# Mutating a minibinder against a polymerase beta nucleotidyltransferase domain-containing protein

The target is a polymerase beta nucleotidyltransferase domain-containing protein from Actinomycetota.

Target sequence, possibly one domain of the protein: MSKILEYQEPQQHLFSTNYQKILKHLVDHPSGEHTEKEVQEATSISRAGVNFALRALVKDGLVRLQKRGKMSFYSVSLENPLVRQIKVIINLLKIEPLLSTIKDLAERIILFGSSATGTNIEESDIDLFVLTNNPREALKRISGHPLAERIQLVAKKPIDFVSLKKKDPVFYDEVSRGLLIWEKKK

Starting minibinder, 68 residues: MSYADEYRNKMRQVTKEVMEETPESTEEEWKEGLSYMIDLTLPPFLEPYKEEIKEELKEEVREAYESR

Predicted structure:
């Protein structure tokens, strides 16, 4: 069985109400349209509870409702900047346990790519850059983590990262525009 | 009409619609969902009346359920 199927996300008290649990589920599955029943099954909230909460989410403009005959379909849009920022929060909370394993050897840790902009979808990898004097140890520690199959890690020494500006300017720019999520105090 | 009455009326209409759209739900499931909705939507200046409003509207749910 894949390690990803056994990974338990950190407890996230930020998403504890019916409203918040449903929003998180929809934001975690932005590619689909979801029926009320599918939301109920995914969240284990009662059908009445789901119906109440979805009405509030639609009224607040976070969830889109589309009706086709008797069926109602609910979705979120990654074009909505609030949705994108909520996804960034979720992404940061998800990877925090992994980060704690490498902070002591990192000068900087940068989240980049779709996870940093909140445009990630269900199949997206997590793009992580680690500036470190010990890239091999960073790779080793992350490879042992349950999320390892979803992580695209690039670990570089400071001199090698500076060299990337010339050698691979597109990649250098992408990392530089990422979210600095950890930096060693001097 | 007071602001509390206006809120009550809005919640009654929403609750009626929810019950119509979730006919297979239990009375307790309707009450629980309503309670969450009141916690979510109650204007802060009505907070002193929150439990009174919850109990009143939950009793109306019970009455509607028994009349089905």
């Amino acid at each position: 069985m894949s390690k990803i199927l056994e990974y338990q996300e950190p407890q996230q008290h930020l998403f504890s109400t019916n409203y918040q649990k449903i929003l998180k589920h929809l934001v975690d599955h932005p590619s689909g349209e979801h029926t009320e029943k599918e939301v109920q099954e995914a969240t284990s909230i009662s059908r009445a509870g789901v119906n109440f909460a979805l009405r509030a989410l639609v009224k607040d403009g976070l969830v889109r409702l589309q009706k086709r005959g008797k069926m109602s379909f609910y979705s979120v849009s990654l074009e909505n900047p609030l949705v994108r920022q909520i996804k960034v929060i979720i992404n940061l909370l998800k990877i925090e346990p992994l980060l704690s394993t490498i902070k002591d050897l990192a000068e900087r840790i940068i989240l980049f790519g779709s996870s940093a902009t909140g445009t990630n979808i269900e199949e997206s990898d997590i793009d992580l850059f680690v500036l470190t004097n010990n890239p091999r140890e960073a790779l080793k520690r992350i490879s042992g983590h349950p999320l390892a199959e979803r992580i695209q890690l690039v670990a570089k020494k400071p001199i090698d990262f500076v060299s990337l500006k010339k050698k691979d300017p597109v990649f250098y720019d992408e990392v530089s525009r990422g979210l600095l999520i950890w930096e060693k105090k001097k | 009409m007071s602001y509390a009455d206006e809120y009550r009326n809005k919640m009654r209409q929403v609750t009626k619609e929810v019950m119509e759209e979730t006919p297979e739900s239990t009375e307790e499931e309707w009450k629980e969902g309503l309670s969450y909705m009141i916690d979510l939507t109650l204007p802060p200046f009505l907070e002193p009346y929150k439990e009174e409003i919850k109990e009143e509207l939950k009793e109306e749910v019970r009455e509607a359920y028994e009349s089905r």

All structures and binding effects described here come from computation, and none has been measured.

## Trial 1: V18->I

When V18->I is introduced into the starting design, predicted binding to the target is greatly weakened. V18, in the binder's first helix, rests against target residues A48, N51, F52 and R55. With isoleucine there, the binder cannot be placed reliably on the target. Isoleucine is only one carbon larger, which suggests that this site has little room to spare. V18 stays.

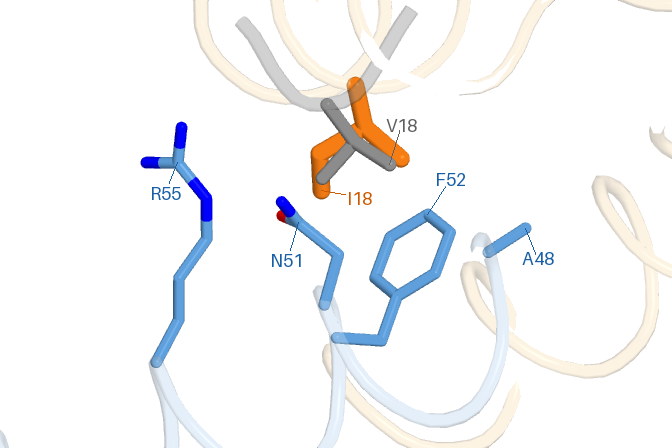
V18->I beside target A48, N51, F52 and R55, with the old side chain in gray, the new one in orange and the target's residues in blue. Dashes in these pictures mark polar contacts in a single prediction; the text follows the consensus of the predictions, so the two can differ.

## Trial 2: E24->D

For the E24->D variant, the computed strength of binding persists at about the starting level. E24, in the loop between the binder's first two helices, lies against target R47 and forms a salt bridge with it. The shorter aspartate keeps the charge but makes no lasting contact, so the direct bridge appears dispensable. The mutation is not carried forward.

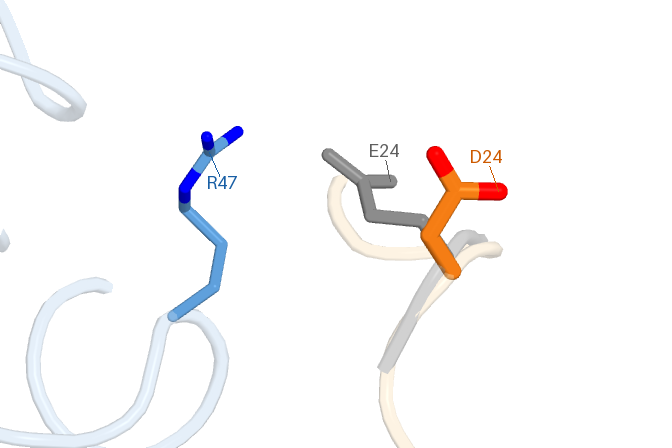
E24->D shown with target R47.

## Trial 3: W30->Y

Carrying W30->Y, the modelled complex appears more stable than that of the starting design. Tryptophan and tyrosine both sit against target A48 from the binder's second helix, and the only other change is that binder V18 loses its contact with target R55. A smaller aromatic ring may fit more easily here, though the contacts do not explain the gain. This variant becomes the best design so far.

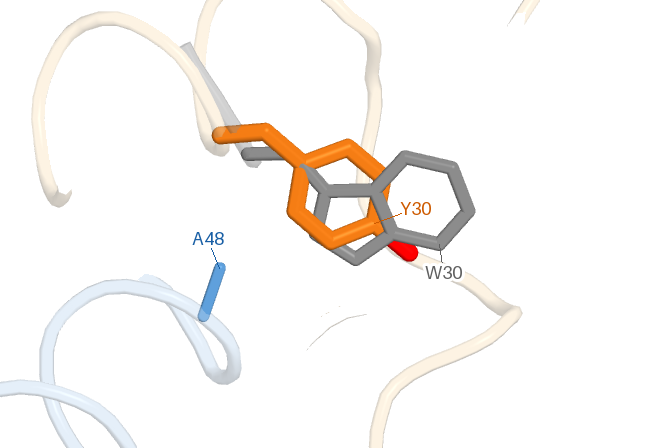
W30->Y next to target A48.

## Trial 4: S25->N

The S25->N variant's predicted affinity for the target decreases sharply. S25, in the binder's loop, hydrogen-bonds to the backbone of target A48, whereas the asparagine variant yields no trustworthy arrangement of the complex. Asparagine can form hydrogen bonds too, but its larger amide probably does not fit where a small hydroxyl approaches the target's main chain. S25 is retained.

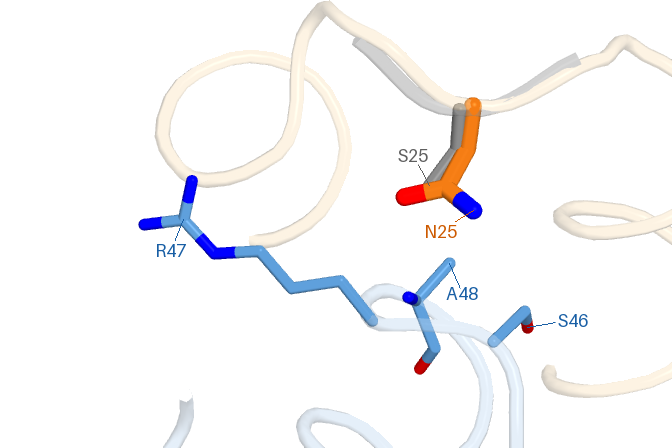
S25->N with target S46, R47 and A48.

## Trial 5: E17->K

The E17->K variant is expected to lose affinity for the target. E17, in the binder's first helix, forms a salt bridge with target R55. Lysine still lies against that arginine, but an attractive pair has become two positive charges, a likely reason for the loss. The best design so far keeps E17.

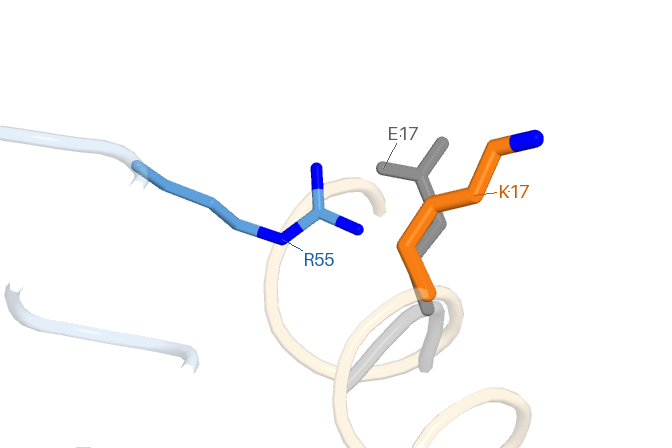
E17->K alongside target R55.

## Trial 6: M37->Y

When M37->Y is introduced into the best design so far, predicted binding is improved. M37, in the binder's second helix, contacts target F52 and A56. Tyrosine keeps both and also reaches target R55, and its ring plausibly suits a surface made of phenylalanine, alanine and the long arginine side chain.

The effects spread. Binder V18 regains target R55, and binder Y36 forms hydrogen bonds to target T17 and the backbone of target Y19, while binder T15 leaves target F52. Some of the benefit may come from these shifts. Y37 is carried forward with Y30.

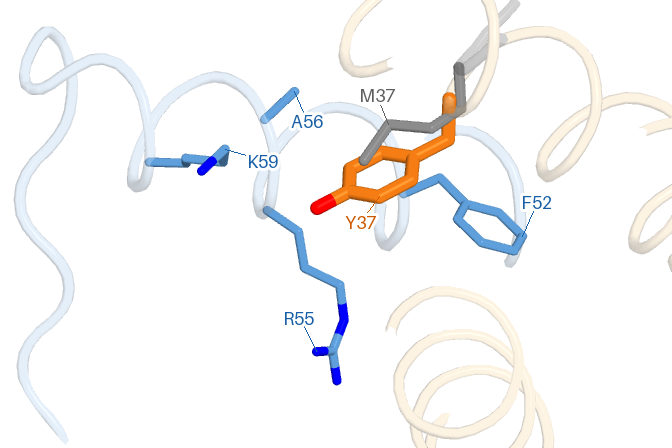
M37->Y among target F52, R55, A56 and K59.

## Trial 7: E17->K in the design with Y37

For the E17->K variant of this newer design, the computed strength of binding shrinks greatly. The salt bridge to target R55 disappears, and the lysine only grazes the arginine. Binder V18 also loses target R55, binder Y36 loses its hydrogen bond to target T17, and binder E21 is no longer near the like charge of target E36. Charge reversal again seems to be the problem, and here it appears to unsettle contacts that arrived with Y37. E17 stays.

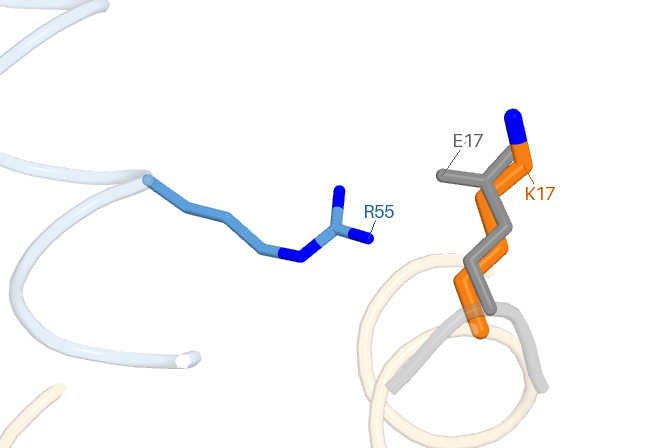
E17->K shown with target R55.

## Trial 8: V18->K

Carrying V18->K, the complex is predicted to be far less stable than with the best design so far. Valine nestles among target A48, N51, F52 and R55, and no dependable binding geometry emerges once lysine replaces it. Together with the isoleucine result, this points to a site that resists larger side chains. A positive charge near target R55 may add to the penalty. The mutation is dropped.

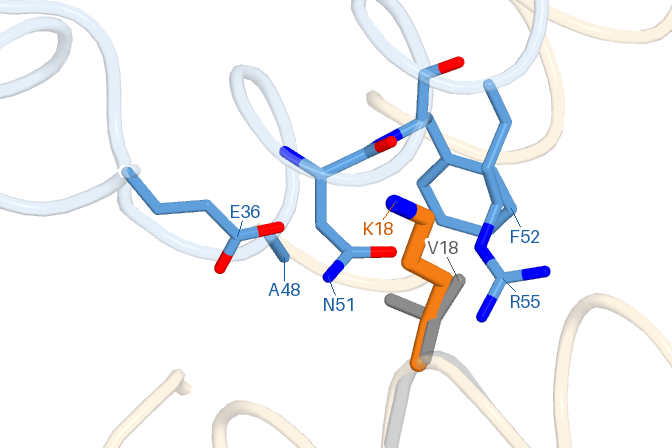
V18->K laid onto the earlier design's pose, with target E36, A48, N51, F52 and R55.

## Trial 9: E29->V

The E29->V variant's modelled affinity falls steeply. E29, in the binder's second helix, touches target S46. Valine does the same, and the backbone of binder E21 even gains a hydrogen bond to target R47, so the contacts leave the loss unexplained. Valine's lower preference for helices, or the removal of a negative charge, could be responsible. E29 is retained.

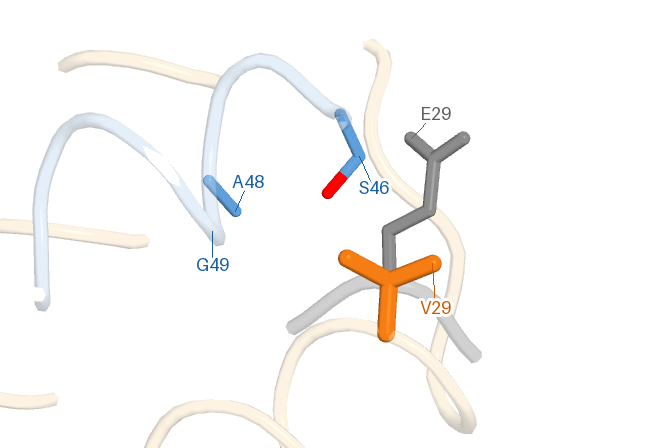
E29->V near target S46, A48 and G49.

## Trial 10: E17->D

The E17->D variant is expected to keep roughly the affinity of the best design so far. Aspartate is one carbon shorter than glutamate, and the salt bridge with target R55 gives way to a marginal contact. Since this costs little while lysine is harmful, a negative charge near the arginine may matter more than a direct bridge. With no clear gain, the design keeps E17.

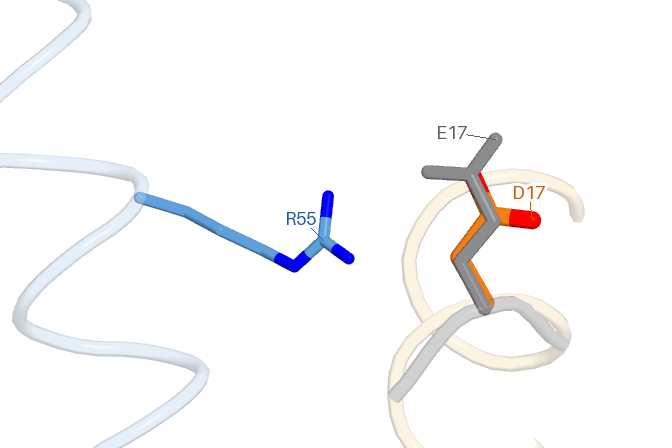
E17->D next to target R55.

## Trial 11: E17->Q

When E17->Q is introduced into the best design so far, computed binding is weakened. Glutamine has nearly the shape of glutamate and hydrogen-bonds to target R55, but it is neutral and cannot form the salt bridge. Aspartate holds up with hardly any contact, while glutamine falls short despite making one, which supports charge as the feature that counts here. The mutation is set aside.

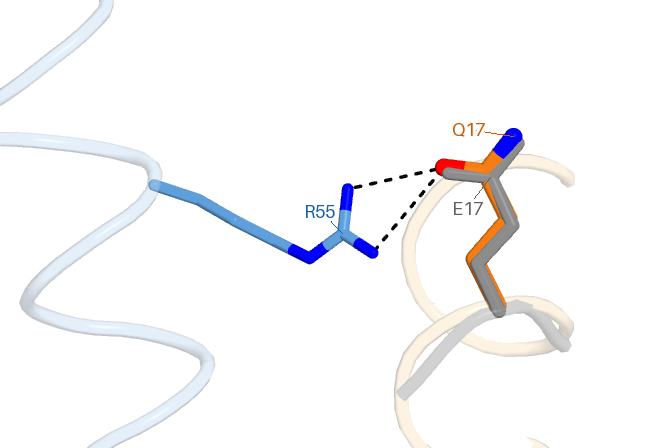
E17->Q beside target R55.

## Trial 12: E24->D in the design with Y30 and Y37

For the E24->D variant, the predicted strength of binding is essentially unchanged. As in the starting design, aspartate gives up both the packing and the salt bridge with target R47 and finds no stable partner in their place. The tolerance for a shorter acid therefore holds in both backgrounds. E24 remains.

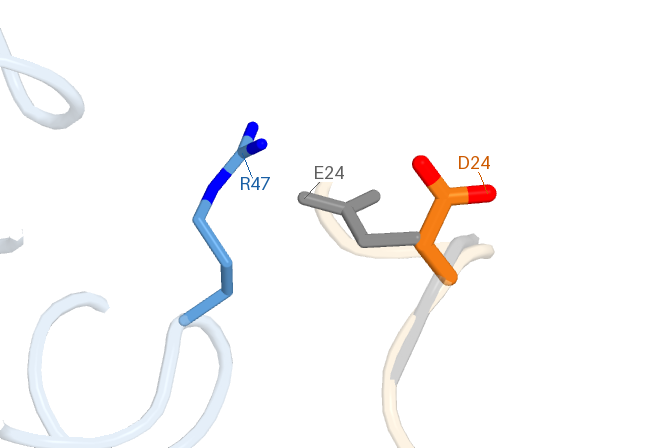
E24->D alongside target R47.

## Trial 13: E24->W

Carrying E24->W, the modelled complex appears much less stable than that of the best design so far. Tryptophan still leans on target R47 but has no salt bridge to it. The missing bridge is unlikely to be the whole cause, because aspartate loses it without penalty. More plausibly, this loop position needs a negative charge, cannot accommodate a bulky hydrophobic ring, or both. The mutation is not kept.

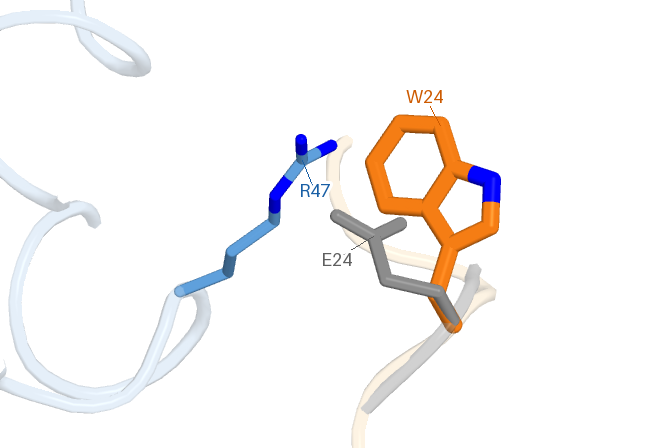
E24->W shown with target R47.

## Trial 14: Y30->Q

The Y30->Q variant's computed affinity for the target decreases. Glutamine contacts target A48, as tyrosine does, so the partner is the same and the difference presumably lies in the quality of the fit. A flexible polar side chain may cover alanine's methyl group less well than a flat ring does. Y30 stays.

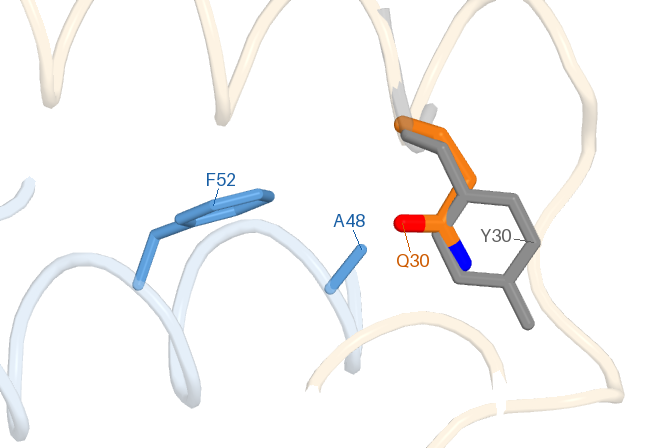
Y30->Q with target A48 and F52.

## Trial 15: Y36->E

The Y36->E variant is predicted to gain affinity for the target. Y36, in the binder's second helix, lies across target T17, N18 and Y19, with hydrogen bonds to T17 and the backbone of Y19. Glutamate still touches target T17 and N18, and now hydrogen-bonds to the backbones of both N18 and Y19. A carboxylate is a strong acceptor for backbone NH groups, which may outweigh the lost hydrogen bond to target T17 and the lost packing against target Y19. E36 joins Y30 and Y37 in the best design so far.

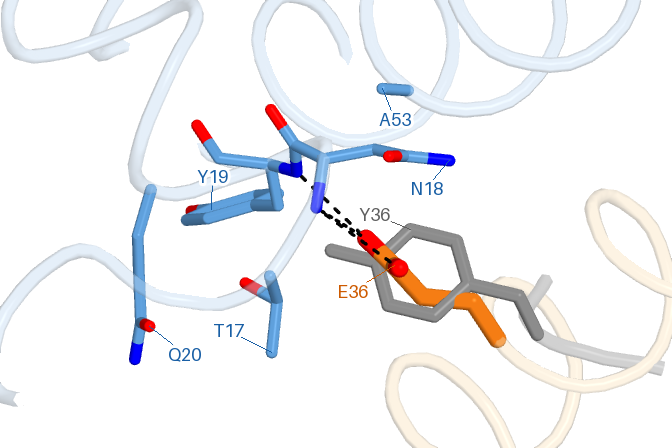
Y36->E among target T17, N18, Y19, Q20 and A53.

## Trial 16: Y30->R

When Y30->R is introduced into the best design so far, predicted binding is weakened. Tyrosine rests against target A48, whereas arginine only brushes A48 and F52. A new hydrogen bond from binder E32 to target N18 does not make up the difference. As with glutamine, a flexible polar side chain seems a poor substitute for the ring. Y30 is retained.

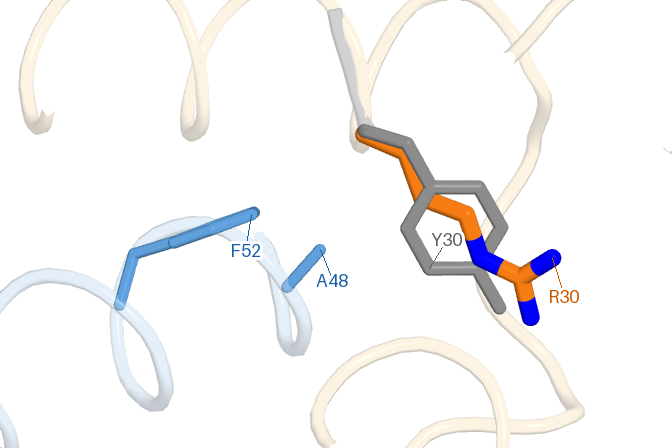
Y30->R beside target A48 and F52.

## The final design: W30->Y, Y36->E and M37->Y

The best design overall is the one from trial 15. It is predicted to bind far better than the starting design, and its interface is modelled with confidence. All three retained mutations lie in the binder's second helix.

Final sequence: MSYADEYRNKMRQVTKEVMEETPESTEEEYKEGLSEYIDLTLPPFLEPYKEEIKEELKEEVREAYESR

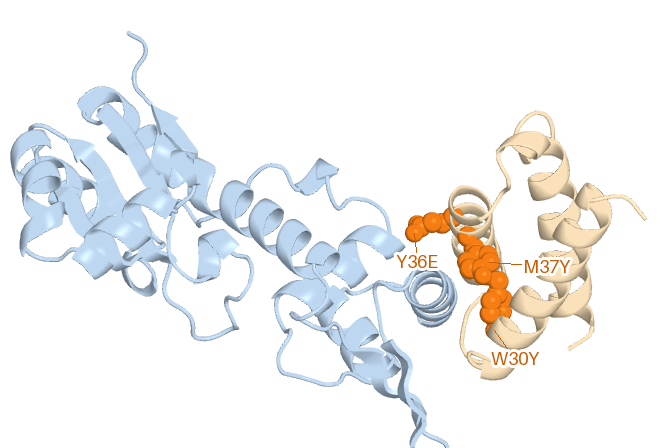
The whole final complex, with the target in pale blue, the binder in pale orange and the side chains changed by W30->Y, Y36->E and M37->Y as orange spheres.

## What this target wants from a binder

The predictions favor close packing against the target helix that carries A48, N51, F52, R55 and A56. Binder V14, V18, L34 and Y37 gather around target F52, while binder V18, T22 and Y30 cover target A48. Position 18 does best with a compact valine, position 30 prefers tyrosine to tryptophan, glutamine or arginine, and position 37 prefers tyrosine to methionine.

Around this patch, the predictions favor negative charge at binder positions 17 and 24, facing target R55 and R47, with glutamate and aspartate about equal. They also favor side chains that hydrogen-bond to the target's backbone: serine at binder position 25 for target A48, and glutamate at position 36 for target N18 and Y19. Binder E21 pairs with target N51 and R55, and binder L40 rests on target Y19, though these positions, like 14, 22 and 34, are untested by mutation.

The changes to avoid, by these predictions, are larger side chains at binder positions 18 and 25, a neutral or positive residue at 17, tryptophan at 24, valine in place of glutamate at 29, and flexible polar residues at 30.